The target is an addiction module antidote protein of the bacterial HigA family.

Target sequence: MRLPTHRAPTSPGEMLKEEFLEPFELTQAELSRRMRVTPRVVNEICQGKRAITPRTAILLSDVLGTQPDFWLHCRLKWDLWHEYKRMKRKIA

Starting nanobody, numbered sequentially along its chain: QVQLVESGGGSVQAGGSLRLSCAASGYITIIGLSAWFRQAPGKGDERVAVIFSRNGDANYADSVKGRFTISQDNAKNTVYLQMNSLKPEDTALYYCASRIQLRDGGVYINWGQGTQVTVSS

The two are predicted to dock like this:
Amino acid sequence: MRLPTHRAPTSPGEMLKEEFLEPFELTQAELSRRMRVTPRVVNEICQGKRAITPRTAILLSDVLGTQPDFWLHCRLKWDLWHEYKRMKRKIA
Amino acid sequence: QVQLVESGGGSVQAGGSLRLSCAASGYITIIGLSAWFRQAPGKGDERVAVIFSRNGDANYADSVKGRFTISQDNAKNTVYLQMNSLKPEDTALYYCASRIQLRDGGVYINWGQGTQVTVSS
């Protein structure tokens, strides 16, 4: 089993901002309009204040051209890394 | 490995038209988000157009609205830029970028090397 690295994986919000929005010069407003969600939904995802649900993962994938489960895998890696770190702190 | 290769550049008189192509090669599952950028001599990059892969919606820079059209042919893994009513200020190196998902599930941004467009007055 590969253990988590010393560095956290890329968060879903960081992935969205740095690998999709910034390189293509897309605004959060532009993305939210195409997803048919409020700009608050996109903003909170980017800030890490909102988890990506299966529904929003599908909406993101339809607009950005990813596989439907790509975003859920990003969330899974992020959540597992932080939970492993949290559990290690309580044990130690 | 995926390569993006631009073609269709060249020299044209003002008012003319050119059609640029950006073809992806290799074993890919999905071409996702795609865009055309341009770099004029001594200037920074400008996003000319972006296409959202599923429904073909597009956004354009104000400087090219009504004159340029981005499109995508998923069967050919190719993104196009139709440039009409060309002006000397459109002279630039035009290059494409695409967000590509490979068969192994990896998602990567790929950049082409560019094709020169020169518009003389």
């Amino acid at each position: 089993m590969r253990l988590p690295t010393h560095r956290a994986p890329t968060s879903p919000g960081e992935m969205l901002k740095e690998e999709f929005l910034e390189p293509f010069e897309l605004t959060q407003a532009e993305l939210s309009r195409r997803m048919r969600v409020t700009p608050r939904v996109v903003n909170e995802i980017c800030q890490g204040k909102r988890a990506i649900t299966p529904r929003t993962a599908i909406l993101l994938s339809d607009v950005l051209g990813t596989q439907p489960d790509f975003w859920l895998h990003c969330r899974l890696k992020w959540d597992l890394w932080h939970e492993y770190k949290r559990m290690k702190r309580k044990i130690a | 490995q995926v390569q993006l290769v631009e073609s269709g550049g060249g020299s044209v008189q003002a008012g003319g038209s050119l059609r640029l192509s950006c073809a992806a090669s290799g074993y890919i599952t999905i071409i996702g988000l795609s865009a055309w950028f341009r770099q004029a001599p001594g200037k920074g990059d400008e996003r000319v157009a972006v296409i959202f892969s599923r429904n073909g919606d597009a956004n354009y820079a104000d400087s090219v609205k009504g004159r340029f059209t981005i499109s995508q042919d998923n069967a050919k893994n190719t993104v196009y830029l139709q440039m009409n009513s060309l002006k000397p200020e459109d002279t630039a190196l035009y290059y494409c970028a695409s967000r590509i998902q490979l068969r192994d599930g990896g998602v990567y941004i790929n950049w082409g090397q560019g094709t020169q467009v020169t518009v003389s007055s």

Nothing here is measured in a lab: every structure and every outcome is a computed prediction.

Round 1 makes F52N in CDR2, where the binder's phenylalanine lies against target L26, R34 and V63. With F52N in place, the target is predicted to be engaged worse than by the starting design, which remains the template. The variant has no reliable modelled pose. A small amide probably cannot replace a broad ring over these largely nonpolar surfaces.

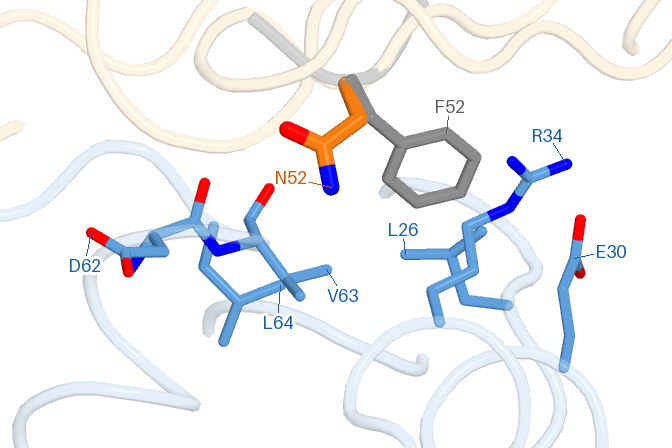
F52N laid onto the earlier design's pose near target L26, R34 and V63, with the old side chain gray, the new one orange and target residues blue. In every panel, a dashed line is a polar contact in that particular model; a bond that most other predictions lack is treated as absent in the text.

Round 2 makes I30R in CDR1, where the isoleucine only grazes target G65 and Q67. Compared with the template, the variant is predicted to be better, and I30R is carried forward. The arginine itself just brushes target G65 and T66, but binder S53 and R54 gain hydrogen bonds to the target backbone at D62, V63 and G65. The benefit may be indirect, with a polar residue at this edge letting CDR2 settle closer.

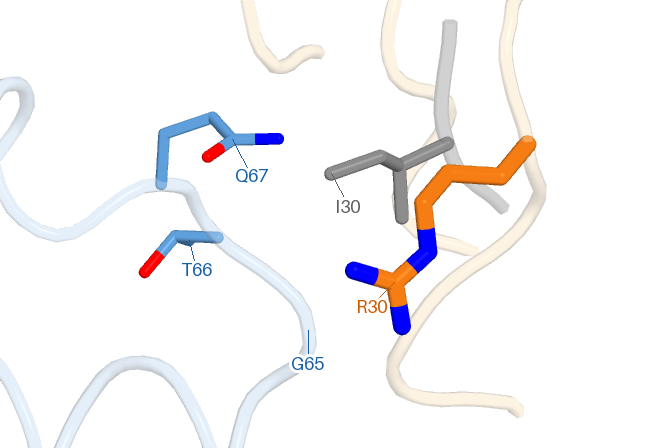
I30R beside target G65, T66 and Q67.

Round 3 tries F52V, replacing the binder ring that covers target L26, R34 and V63. Affinity is expected to decrease sharply, so the template stands. No trustworthy pose emerges. Valine is nonpolar, but it is probably too short to span the surface that phenylalanine covers.

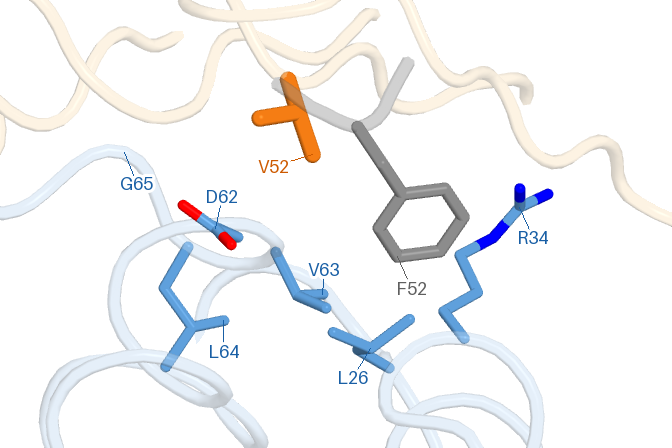
F52V near target L26, R34, V63 and L64.

Round 4 makes V107L in CDR3, where the valine rests on target T66. Predicted binding rises, and V107L joins the template. The leucine packs against target F70, while binder R99 loses its packing on target E19 and binder Q101 its packing on target Q67. The longer side chain appears to reach an aromatic partner that is worth more than the polar neighbors given up.

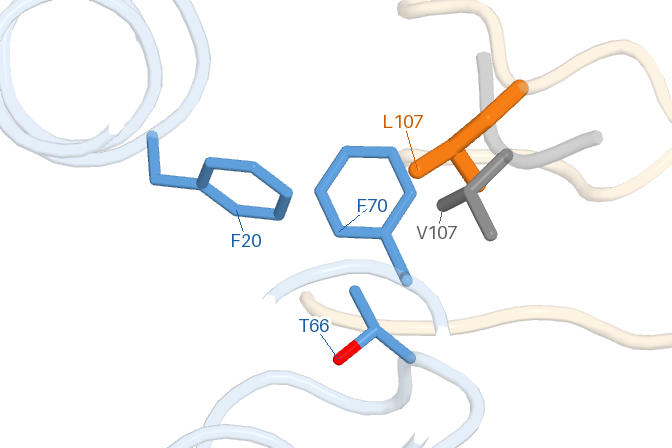
V107L with target F20, T66 and F70.

Round 5 makes G105D at a CDR3 glycine with no lasting contact to the target. The complex is predicted to form much less readily, and the change is dropped. The aspartate makes no lasting contact either, so the contacts do not explain the loss. The loop may need glycine's backbone freedom, or may tolerate a negative charge poorly here.

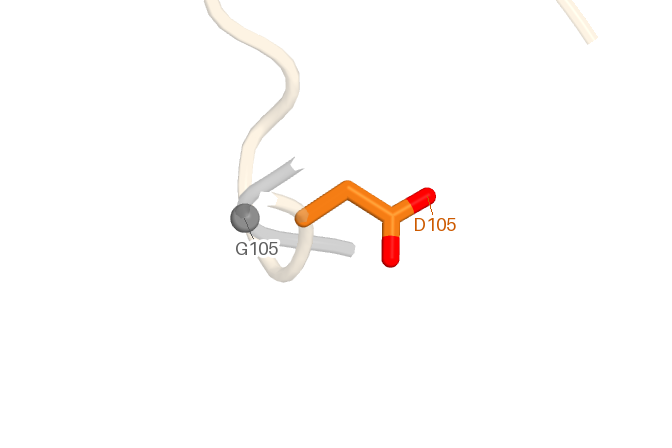
G105D, with no target residue close enough to draw.

Round 6 makes I109L in CDR3, where the isoleucine sits against target P23 and F24. In the model, this probably leaves affinity about where it is, and the template keeps isoleucine. Leucine covers the same two residues. Elsewhere, binder R99 regains its packing on target E19 and binder L107 loses target F70. Either branching pattern seems to serve at position 109.

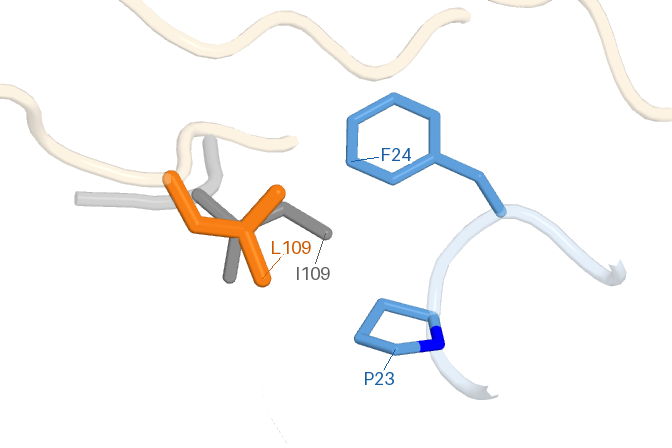
I109L against target P23 and F24.

Round 7 puts F52L at the binder position facing target L26, R34 and V63. The target is predicted to be engaged far worse than by the template, and phenylalanine stays. Leucine still touches all three residues, so keeping the same partners is not enough. Taken with asparagine and valine, this suggests that the site needs the size and flat face of a ring as well as nonpolar character.

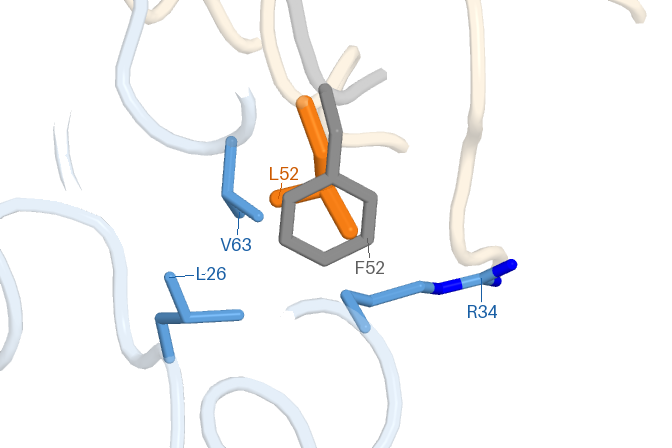
F52L against target L26, R34 and V63.

Round 8 makes L33Q in CDR1. The leucine packs against target F24 and L64, and its backbone hydrogen-bonds to that of L64. Against the template, the prediction is much worse, and the change is discarded. Glutamine keeps both packing partners, but the backbone bond goes, as does the salt bridge from binder R99 to target E19. The likely cost is burying a polar amide among hydrophobic side chains.

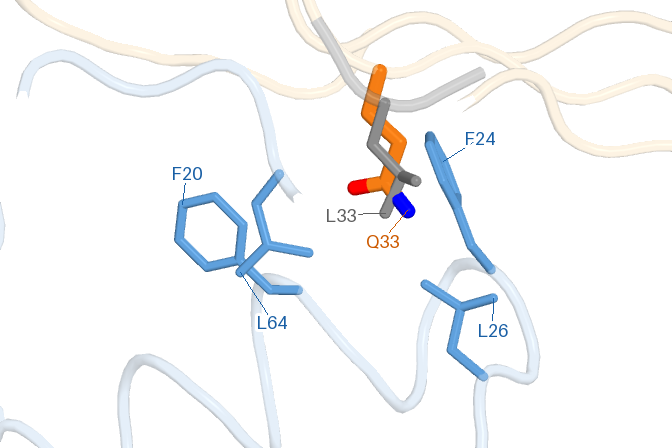
L33Q among target F20, F24, L26 and L64.

Round 9 combines L33F+S34V+F52E+S53M. In CDR1, L33 contacts target F24 and L64, and S34 skims target F24. In CDR2, F52 covers target L26, R34 and V63, and S53 shares a backbone hydrogen bond with V63. Affinity is expected to fall steeply, and none of the four is kept. The model finds no dependable pose. A charge in place of the F52 ring is a plausible cause, given the earlier rounds, but no change is isolated here.

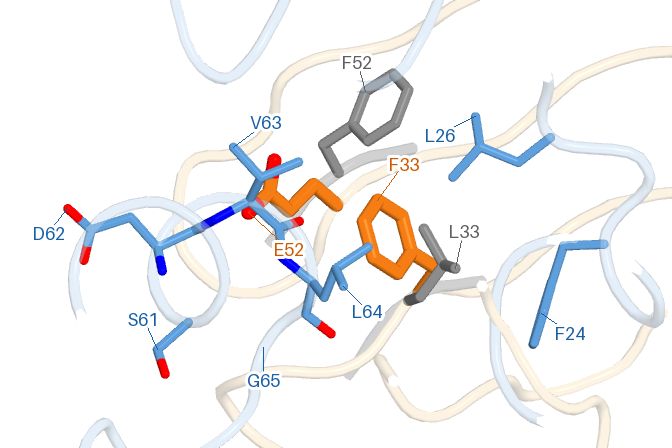
L33F and F52E laid onto the earlier design's pose near target F24, L26, V63 and L64.

Round 10 combines G32S+N55T+D57G+Q101I. G32 in CDR1 lightly touches target L64 and G65. In CDR2, N55 has no stable contact, while D57 packs and forms a salt bridge with target R34. Q101 in CDR3 grazes target Q67. Predicted binding rises, and all four changes enter the template.

Binder S32 now hydrogen-bonds to the backbone of target L64, and I101 packs on target T66. T55 brushes target D62 and V63, and G57 keeps only a faint contact with target R34. Binder L33, F52 and R54 add packing on target F20, L64 and G65, respectively. The backbone bonds from binder L33 and S53 are lost, along with the hydrogen bond from binder N59 to target E30. Closer packing around target L64 to T66 may outweigh these losses and that of the salt bridge, though no single change can be credited.

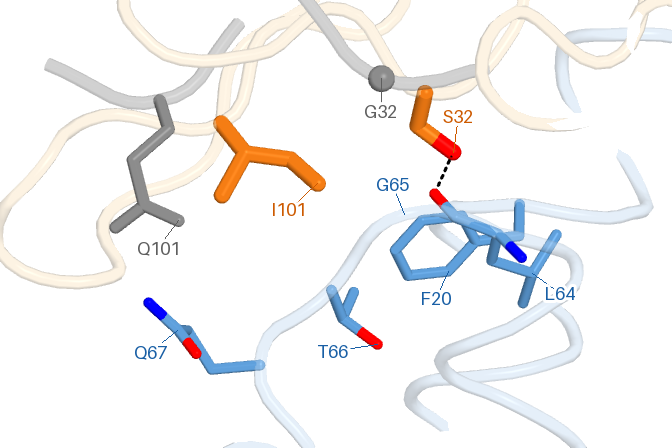
Q101I and G32S near target F20, L64, G65 and T66.

Round 11 makes A58T in CDR2, where the alanine's backbone hydrogen-bonds to target R34. The complex is predicted to form about as readily, so the template is unchanged. Threonine keeps that bond, as might be expected of a main-chain contact. Binder V50 gains packing on target L26, and R47 a bond to the backbone of target F24. Meanwhile, binder F37 loses target F24 and E25, and R47 loses its salt bridge to target E30. These shifts appear to cancel or to matter little.

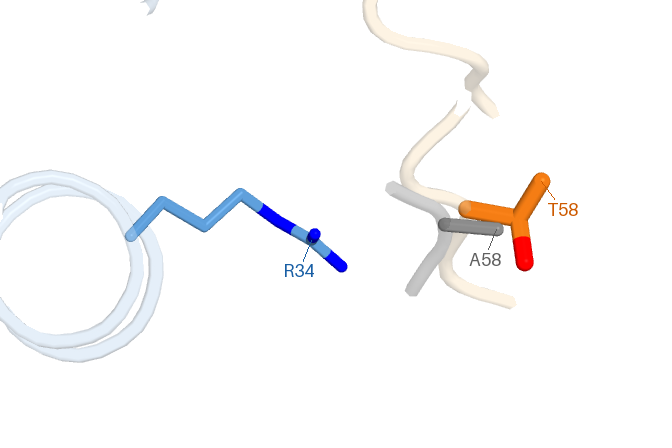
A58T next to target R34.

Round 12 makes I100A at a CDR3 position with no persistent target contact. Modelled affinity is essentially unaltered, and the change is not adopted. Alanine also stays clear of the target, which probably explains the tolerance. The salt bridge from binder R54 to target D62 disappears without evident cost.

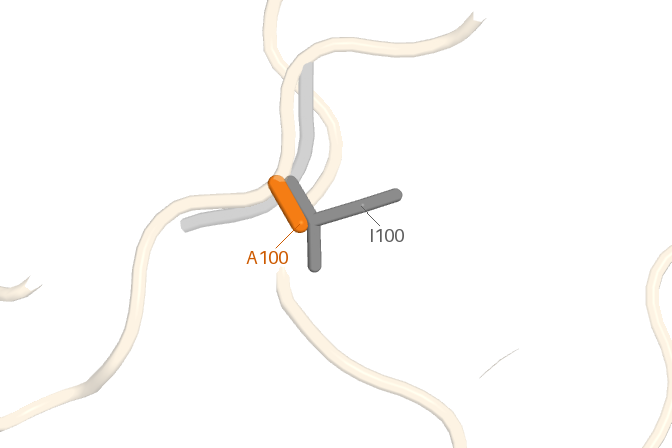
I100A, with no target residue close enough to draw.

Round 13 makes R103P in CDR3, where the arginine has no regular partner on the target. The target is predicted to be engaged about as well as by the template, which is retained. Proline makes no steady contact either. This part of the loop seems to accept both the lost charge and a stiffer backbone.

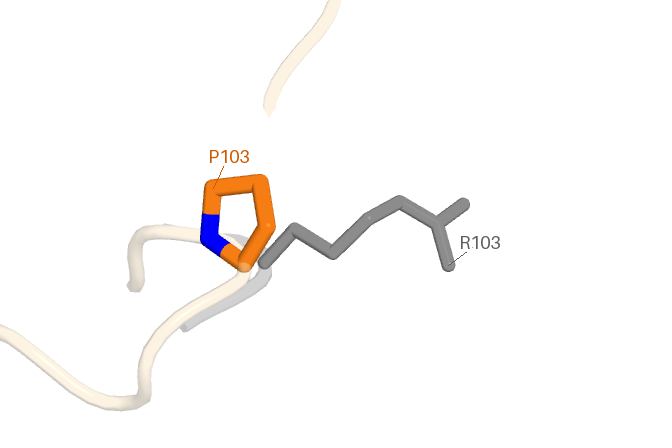
R103P, with no target residue close enough to draw.

Round 14 makes S34R in CDR1, where the serine now has no consistent target contact. The variant is predicted to be worse than the template and is set aside. The new arginine finds no steady partner. Binder F37 loses its packing and R47 its salt bridge, while R47, N59 and I101 gain contacts with target F24, E30 and F20, respectively. The same losses cost nothing evident in round 11, so they hardly explain this result. A bulky charged residue may instead crowd the nanobody's own fold.

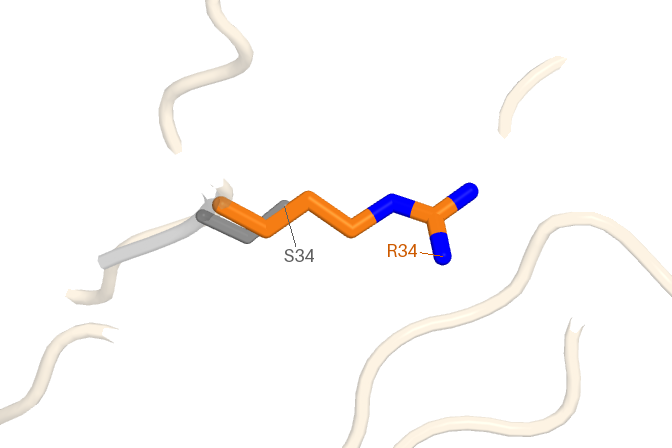
S34R, with no target residue close enough to draw.

Round 15 returns to I109L on the current template, whose isoleucine still lies against target P23 and F24. Affinity is expected to stay put, and isoleucine remains. Leucine again holds both contacts, consistent with the two being interchangeable here. The salt bridge from binder R54 to target D62 once more drops out with no clear penalty.

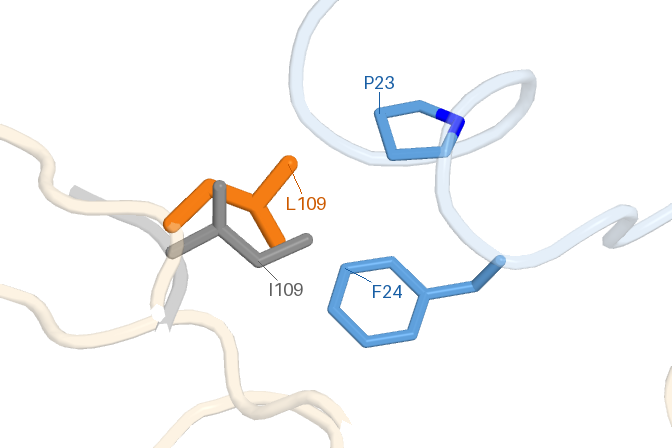
I109L beside target P23 and F24.

Round 16 combines F52N+R54F+A97P+R99K. In CDR2, F52 covers target L26, R34, V63 and L64, and R54 packs on target D62 and G65, with a salt bridge to D62. In CDR3, A97 grazes target F24, while R99 lies along target E19, F20 and F24, holding E19 by a salt bridge and a hydrogen bond to its backbone. Predicted binding drops heavily, and the template stands. No credible pose is found. F52N is already unfavorable alone in round 1, but the share of the other changes cannot be separated.

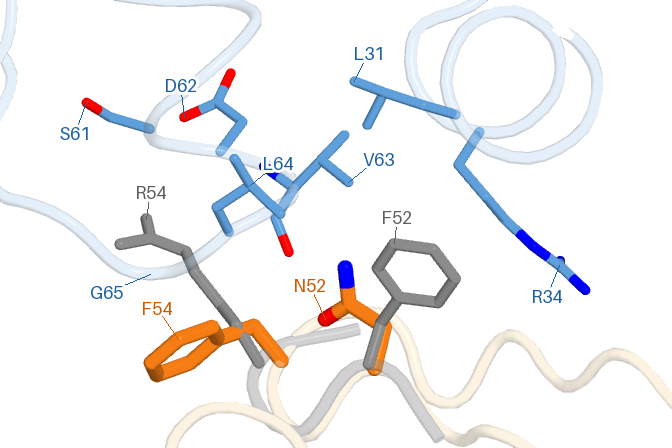
R54F and F52N laid onto the earlier design's pose near target R34, D62, V63 and L64.

The best design is the template from round 10, carrying I30R+G32S+N55T+D57G+Q101I+V107L. It is predicted to bind far better than the start, with a confidently modelled interface.

Final sequence: QVQLVESGGGSVQAGGSLRLSCAASGYITRISLSAWFRQAPGKGDERVAVIFSRTGGANYADSVKGRFTISQDNAKNTVYLQMNSLKPEDTALYYCASRIILRDGGLYINWGQGTQVTVSS

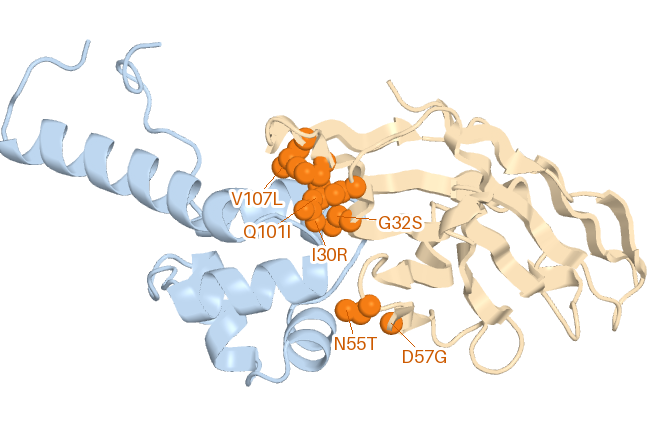
The whole final complex, with the target pale blue, the binder pale orange and the side chains that differ from the start as orange spheres.

The predictions favor a binder that covers the target's hydrophobic surface at F20, F24, L26, V63, L64 and F70. On the binder, that means phenylalanine at 52, a nonpolar residue such as leucine at 33, leucine over valine at 107, and isoleucine or leucine at 109. They also favor arginine at 30 and, as a group, S32, T55, G57 and I101. In the final model, binder R30 and S32 hydrogen-bond to the target backbone at G65 and L64.

Around the nonpolar contacts, binder R99, R47 and R54 pair with target E19, E30 and D62. The latter two bridges can lapse with little predicted effect, and R99 is never changed alone. Binder positions 58, 100 and 103 accept the substitutions tried. The predictions argue against a smaller or nonaromatic residue at 52, a polar one at 33, arginine at 34 and aspartate in place of the glycine at 105, even though those last two positions make no steady contact with the target.